# Editing a nanobody against TnpV

The target was the TnpV protein of Faecalibacillus intestinalis, or possibly one domain of it. The binding site was mostly helical, with a short stretch of loop, and mixed polar, charged and hydrophobic side chains.

Target sequence: MVIYKAHYLALLAENKLNDELLSMDQQMNARYDVLVKQLMEERSVNKELKEKDQMRWVQEMNNIKNSVEKNLLDEFINI

Starting nanobody (VHH): QVQLQESGGGLVQAGGSLRLTCALSERIKDDDYLGWFRQPPGKEREFVASLNDIIDRTHYTDSVKGRFTISRDNAENTLYLQMNSLKTEDTAVYYCAAGSSPSYYYADSVDYWGQGTQVTVSS

Structure prediction before any mutation:
């Protein structure tokens, strides 16, 4: 994860220098949704789980959201 | 067959309101990420608003925050863009968009586009 974090920050810096199509706010929002989708897939948090055990689905979604929010805050602080 | 169909565009005075409607075909299988884009005269198509229907999360471009609201009616299979306090800068062709990827900031990530509806805001 540290290796990918450094590469991610380098790409952000390069993208910011060479491309002004997205604001930092838009980049953070896009990354938030991508990370949520990735963790849902990794943890098998899906529509079937929601139908089978809604309370667990909500709990897992809250855990995913908290993890993503922490990761994104760490990325912006470490720019 | 048309899979996304916009309506509700037109001519409106600055300060006015419009509600855009996008009818979603039931044949669209990956409609978790919905959005509105617009193309102002002589400019590239740009992001306006998005709805992540999985987690009920919305995002808006800065110039429309507080004035526009994206929403979905699952019973009618319809996406809306409520546009209030319209400005002449909001003049554009508005496009409904749908996809299975949360990369809604780039048009390349959109799986389905509507035909567009013209919104013209006069001073």

Residues are numbered sequentially along each chain, without an antibody numbering scheme. All structures and binding outcomes here were computed, and none was measured.

In the starting design, which served as the first lead, CDR2 residues I54 and I55 lay against target M40 and V36. Binder R57 formed a salt bridge with target D33, leaned on Y32 and, like binder H59, hydrogen-bonded to target N29. In CDR3, P102 met target V34, and Y105 covered target Q26, N29 and A30.

## Round 1: I55H+P102D

I55H+P102D was predicted to be damaging. The variant had no reliable docking arrangement, so its contacts could not be read. Both edits put polar side chains where nonpolar ones had met target V36 and V34, which may have weakened hydrophobic packing.

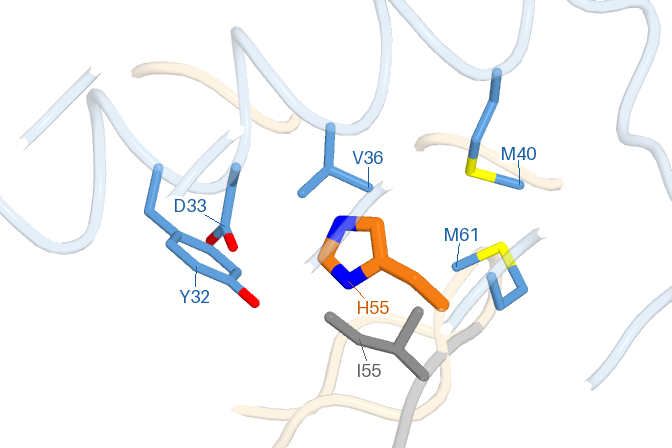
I55H near target Y32, D33, V36, M40 and M61, with the old side chain in gray, the new one in orange and target residues in blue. Throughout, dashed lines are the polar contacts of just the one model drawn; the description keeps to bonds found in a majority of the models.

## Round 2: R57Y+Y105K

A damaging effect was predicted for R57Y+Y105K, and the binding mode became uncertain. Tyrosine could not reproduce the salt bridge from binder R57 to target D33, while lysine lacked the ring that had covered target Q26, N29 and A30. Either loss could have mattered.

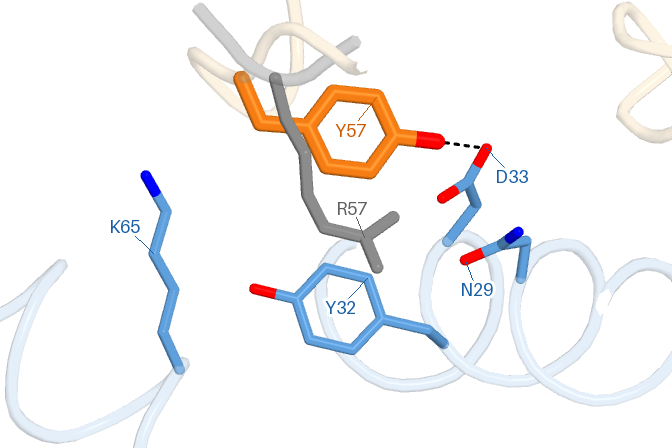
R57Y near target N29, Y32, D33 and K65.

## Round 3: I54N+Y105R

I54N+Y105R was predicted to be tolerated, with no clear change, and was not adopted. The binder shifted, N54 only grazed target K37 and M40, and R105 formed a salt bridge with target D25. Binder R57 added packing against target D33, but H59 and P102 lost their contacts, so gains and losses may have cancelled.

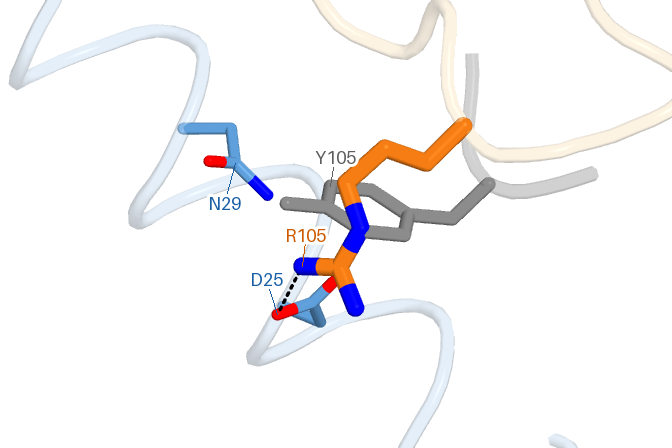
Y105R near target D25 and N29, with the old binder laid onto the new pose.

## Round 4: I55G+Y106R

The prediction for I55G+Y106R was damaging, with no dependable placement of the binder. Glycine removed the side chain that had met target V36 and probably made CDR2 more flexible. Binder Y106 had made no lasting contact, so position 55 was the likelier cause, though it was not tested alone.

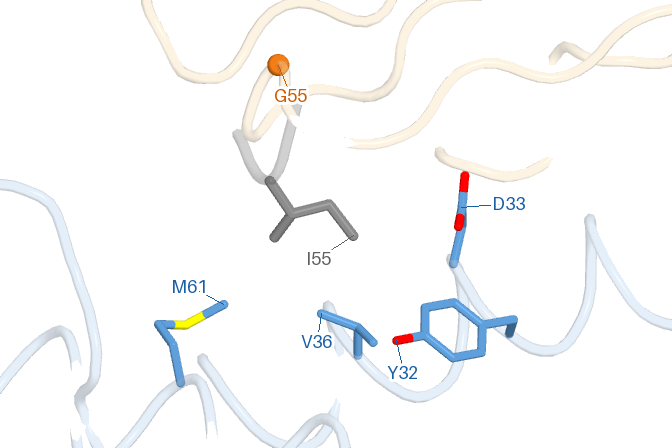
I55G near target Y32, D33, V36 and M61, with the variant laid onto the earlier design's pose.

## Round 5: I54F+Y105R

I54F+Y105R was predicted to be advantageous and became the current lead. Binder F54 rested on target K37 as well as M40, while R105 only brushed target N29 and H59 lost its hydrogen bond there. This variant differed from that of round 3 only at position 54, so phenylalanine was favored over asparagine. Its ring plausibly suited the methionine and the hydrocarbon stem of the lysine.

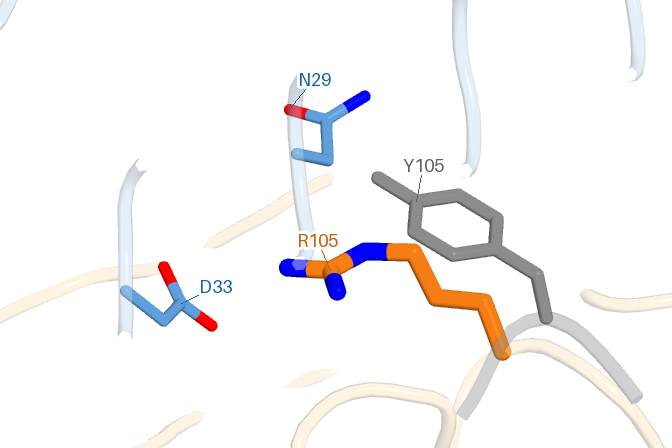
Y105R near target N29 and D33, with the old binder laid onto the new pose.

## Round 6: Y33G+S103A+Y106F

Together, Y33G+S103A+Y106F were predicted to be damaging, and no convincing complex emerged. In the current lead, binder Y33 and Y106 packed against and hydrogen-bonded to target D33 and Q26, respectively, whereas S103 merely skimmed target A30. The edits removed both tyrosine hydroxyls and the ring at position 33, a plausible source of the loss.

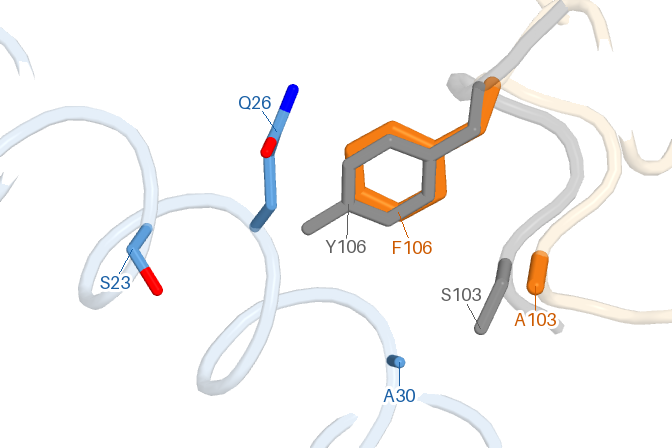
Y106F and S103A near target S23, Q26 and A30, with the variant laid onto the earlier design's pose.

## Round 7: I55Y+D56L+P102W

I55Y+D56L+P102W was predicted to be severely damaging, leaving the binder's position unresolved. Binder I55 had nestled among target D33, V36, K37 and M40, and P102 against A30, where large rings may not have fitted. Leucine also removed the charge with which binder D56, lying against target W57, had paired with target K65.

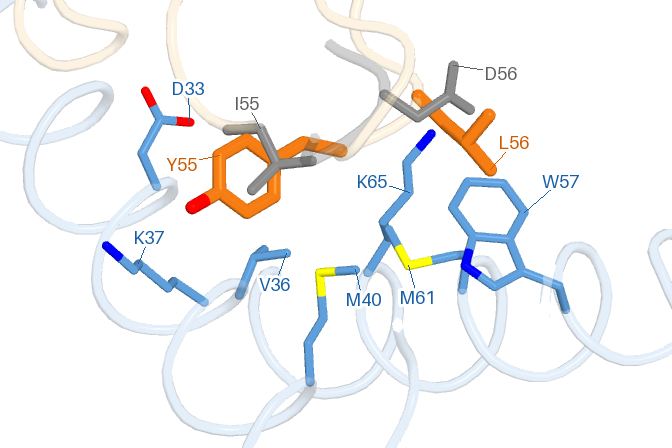
I55Y and D56L near target D33, V36, K37, M40, W57, M61 and K65.

## Round 8: D30E+S103T+Y106R

Predicted binding was essentially unchanged by D30E+S103T+Y106R, which was tolerated but not kept. Binder E30 gave up the salt bridge that D30 had made with target K47, and T103 stayed at the fringe of target A30. R106 retained packing on target Q26 without the hydrogen bond. Both lost polar contacts therefore appeared dispensable in this setting.

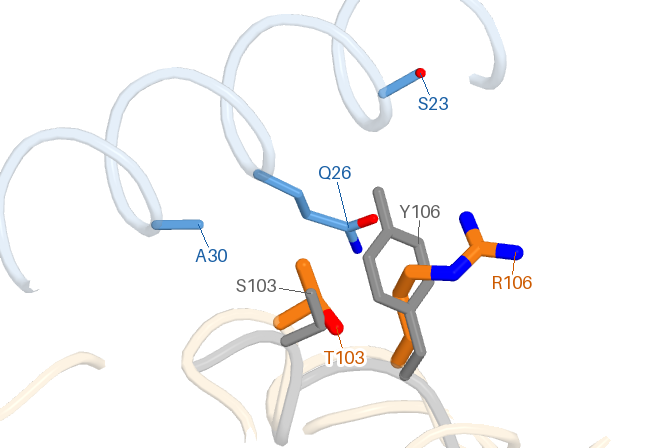
Y106R and S103T near target S23, Q26 and A30.

## Round 9: Y33G+F54A+Y106N

Y33G+F54A+Y106N proved damaging in the prediction, and the variant could not be placed with confidence. Three binder rings were lost at once: Y33 from target D33, F54 from K37 and M40, and Y106 from Q26. The smaller replacements probably buried too little surface.

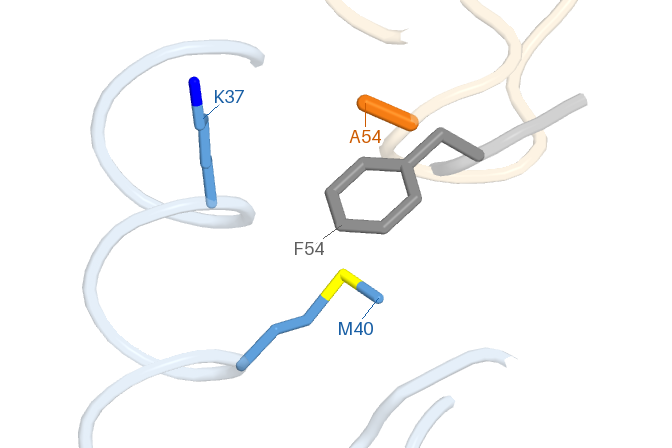
F54A near target K37 and M40.

## Round 10: I55S+R57P

Severe damage was predicted for I55S+R57P, which gave no trustworthy binding mode. Serine offered little to the hydrophobic patch at target V36 and M40. Proline could supply neither the salt bridge to target D33 nor the hydrogen bonds from binder R57 to the side chain and backbone of target N29, and it may have distorted CDR2.

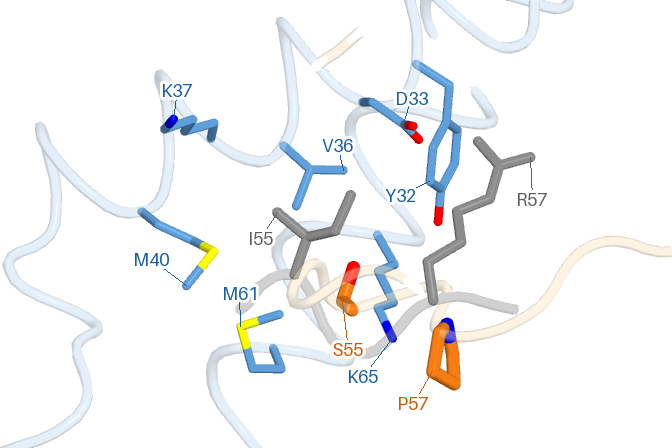
I55S and R57P near target Y32, D33, V36, K37, M40, M61 and K65, with the variant laid onto the earlier design's pose.

## Round 11: D53E+R105Y+Y106R

D53E+R105Y+Y106R was predicted to be advantageous and was carried forward as the current lead. The restored binder Y105 lay on target Q26 and Q27, while R106 left Q26 and position 53 remained without a stable contact. Binder F54 reached target N46, H59 hydrogen-bonded to target D33, and Y104 met target N29. Binder D56 lost its backbone hydrogen bond to target K65, and P102 left target A30. A ring at 105 may have suited the flat glutamine amides, but no edit was isolated.

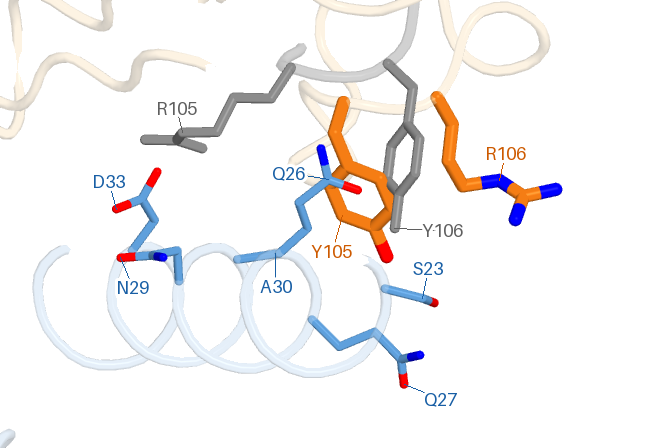
R105Y and Y106R near target S23, Q26, Q27, N29, A30 and D33.

## Round 12: Y33T+Y104F

The pair Y33T+Y104F was predicted to be damaging. Binder T33 no longer engaged target D33, and F104 lost the packing of Y104 on target N29 and A30, although only a hydroxyl had been removed. Binder D31 also approached the like-charged target E41, and D56 left target W57. New packing by binder P102 on target D33 and Y105 on L22 apparently did not compensate.

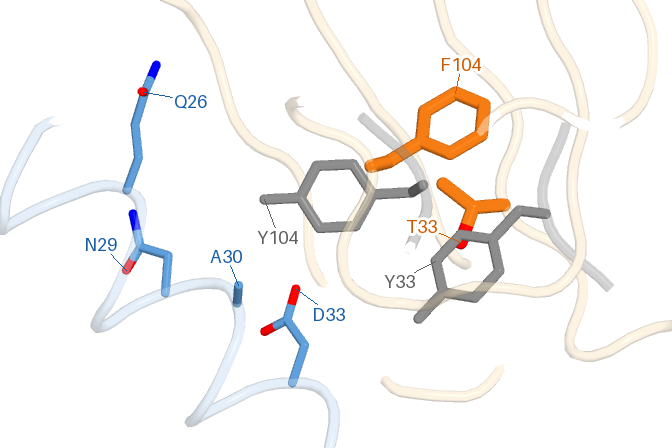
Y104F and Y33T near target Q26, N29, A30 and D33.

## Round 13: I55M+Y105W

For I55M+Y105W, the predicted effect was strongly damaging. Binder M55 kept the same target neighbors as isoleucine, and W105 added a hydrogen bond to target Q26 and packing on A30. Elsewhere, binder D31 gained packing on target K37, R57 lost its hydrogen bond to target N29, and Y104 left target A30. These contacts did not readily explain so large a decline.

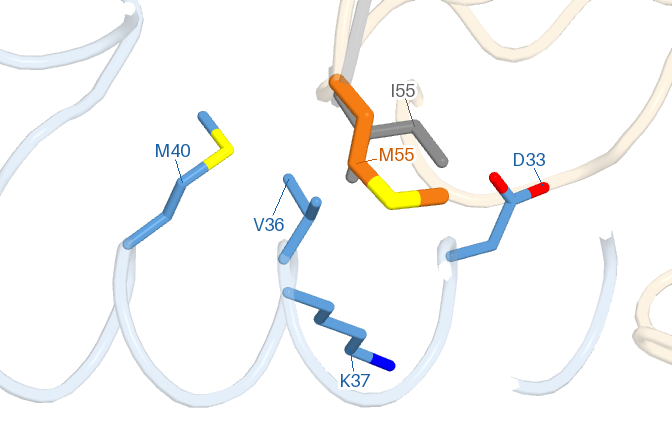
I55M near target D33, V36, K37 and M40.

## Round 14: F54I+T58P

F54I+T58P was predicted to be highly damaging, with no settled pose. Isoleucine lacked the ring that had spanned target K37, M40 and N46, but the starting design had docked with I54. Although binder T58 had made no persistent contact, a proline there may have disturbed the backbone between R57 and H59.

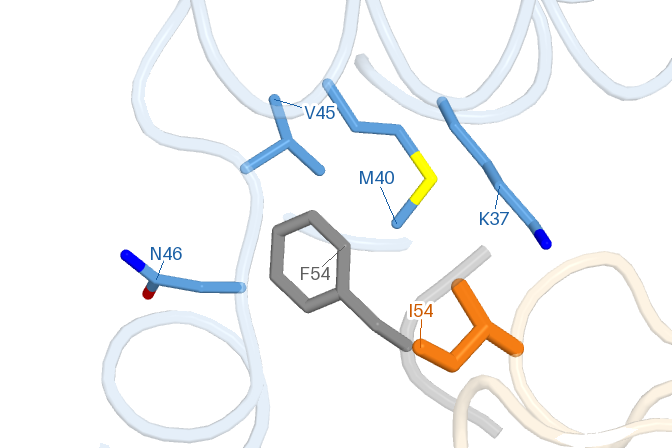
F54I near target K37, M40, V45 and N46.

## Round 15: Y33F+F54W

A severely damaging outcome was predicted for Y33F+F54W. Without its hydroxyl, binder F33 lost both the hydrogen bond and the packing at target D33. Binder W54 kept target K37, packed on D33 and hydrogen-bonded to its backbone, but left M40 and N46, and binder D56 left target W57. The larger ring may have fitted poorly in the place phenylalanine had held.

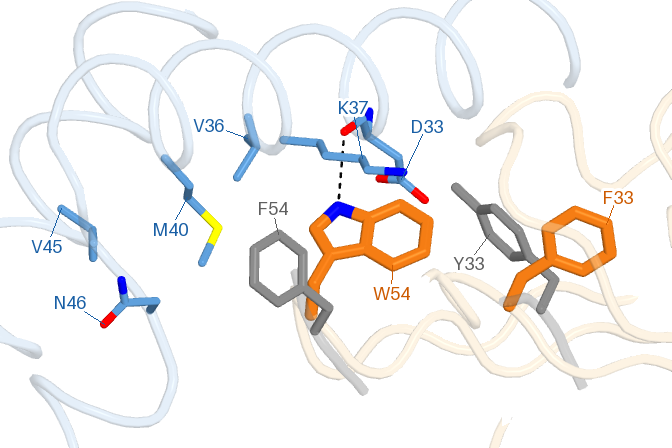
F54W and Y33F near target D33, V36, K37, M40, V45 and N46.

## Round 16: R27K+Y104K

R27K+Y104K was predicted to be very damaging. Binder position 27 no longer sat near the like-charged target K47, and K104 formed a salt bridge with target D33, both seemingly helpful changes. However, the tyrosine packing on target N29 and A30 disappeared, as did the hydrogen bond from binder H59 to target D33. Binder F54 also left target N46, and Y105 left target Q27. The new charge pair seemed a poor substitute for these contacts.

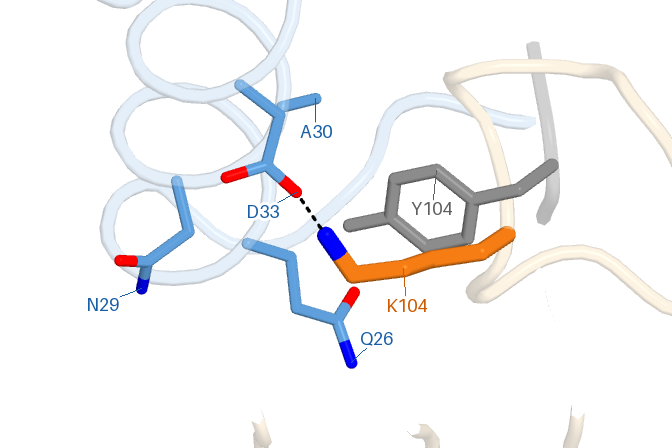
Y104K near target Q26, N29, A30 and D33.

## Round 17: F54W+H59K+Y104K

The combination F54W+H59K+Y104K was predicted to be strongly damaging. Binder W54 lay on target M40, N46 and K47 but left K37. Binder K59 stayed against target N29 without bonding to D33, and K104 found no lasting partner. Backbone hydrogen bonds gained by binder D56 with target K65 and Y105 with target Q26 apparently could not offset these losses.

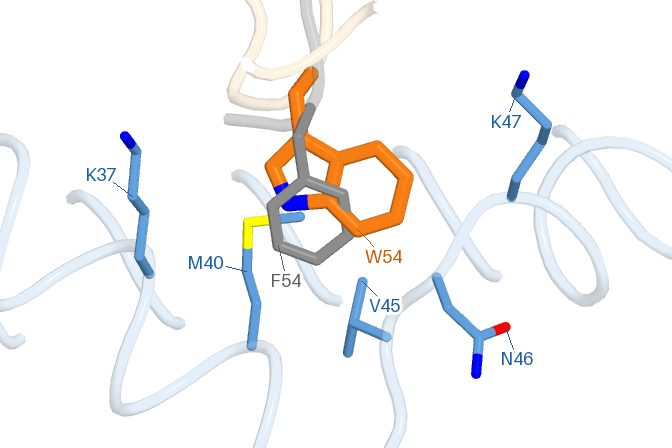
F54W near target K37, M40, V45, N46 and K47.

## Round 18: K29S+D31E

K29S+D31E was predicted to be advantageous and became the current lead. Binder position 29 had no stable target contact before or after. Binder E31 kept the salt bridge that D31 had made with target K37 and also packed against that lysine, despite nearing the like-charged target E41. The extra methylene may have improved the fit, although a contribution from K29S could not be excluded.

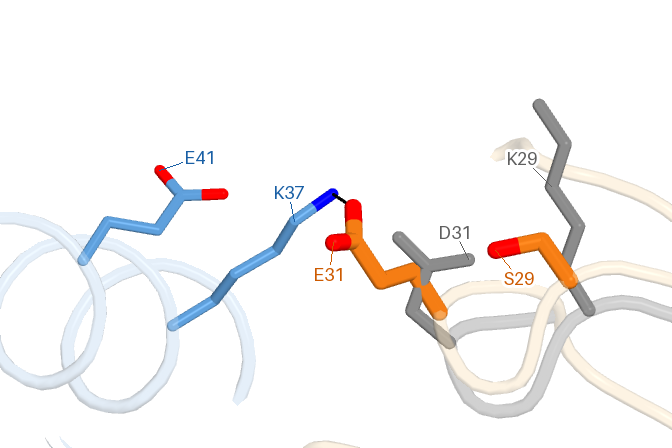
D31E and K29S near target K37 and E41.

## The final design and what the target wants

The round 18 design was the best overall and carried K29S+D31E+D53E+I54F+Y106R relative to the start. Its predicted binding was far better, and its modelled interface was moderately confident.

Final sequence: QVQLQESGGGLVQAGGSLRLTCALSERISDEDYLGWFRQPPGKEREFVASLNEFIDRTHYTDSVKGRFTISRDNAENTLYLQMNSLKTEDTAVYYCAAGSSPSYYRADSVDYWGQGTQVTVSS

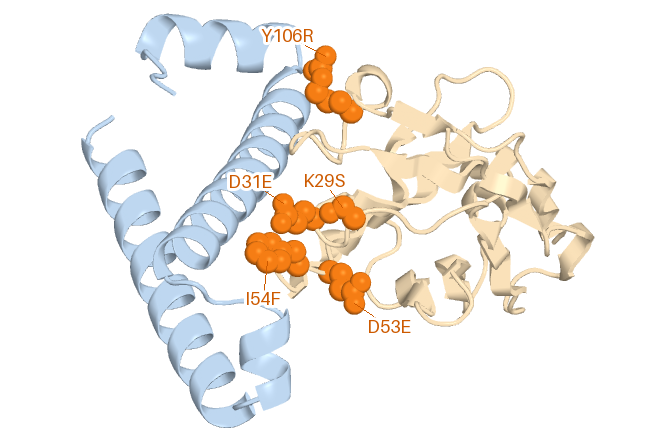
The whole final complex, with the target in pale blue, the binder in pale orange and side chains that differ from the start as orange spheres.

The predictions favored hydrophobic CDR2 side chains over target V36, K37 and M40, namely phenylalanine at binder position 54 and isoleucine at 55. Around target N29 and D33, they favored a polar network of binder Y33, R57 and H59. Binder Y104 and Y105 covered the helix from target Q26 to A30, with P102 on target V34 and D56 on target W57. Glutamate at binder position 31 paired with target K37, while position 106 accepted arginine.

The predictions disfavored variants that replaced binder Y33, I55, R57 or Y104, put tryptophan at 54, or introduced proline into CDR2. Because edits always came in groups, these cautions apply most firmly to the combinations tried. Overall, the predictions favored keeping the hydrophobic packing and the hydrogen bonds to target D33 together, and a new salt bridge or hydrogen bond was not by itself a sign of improvement.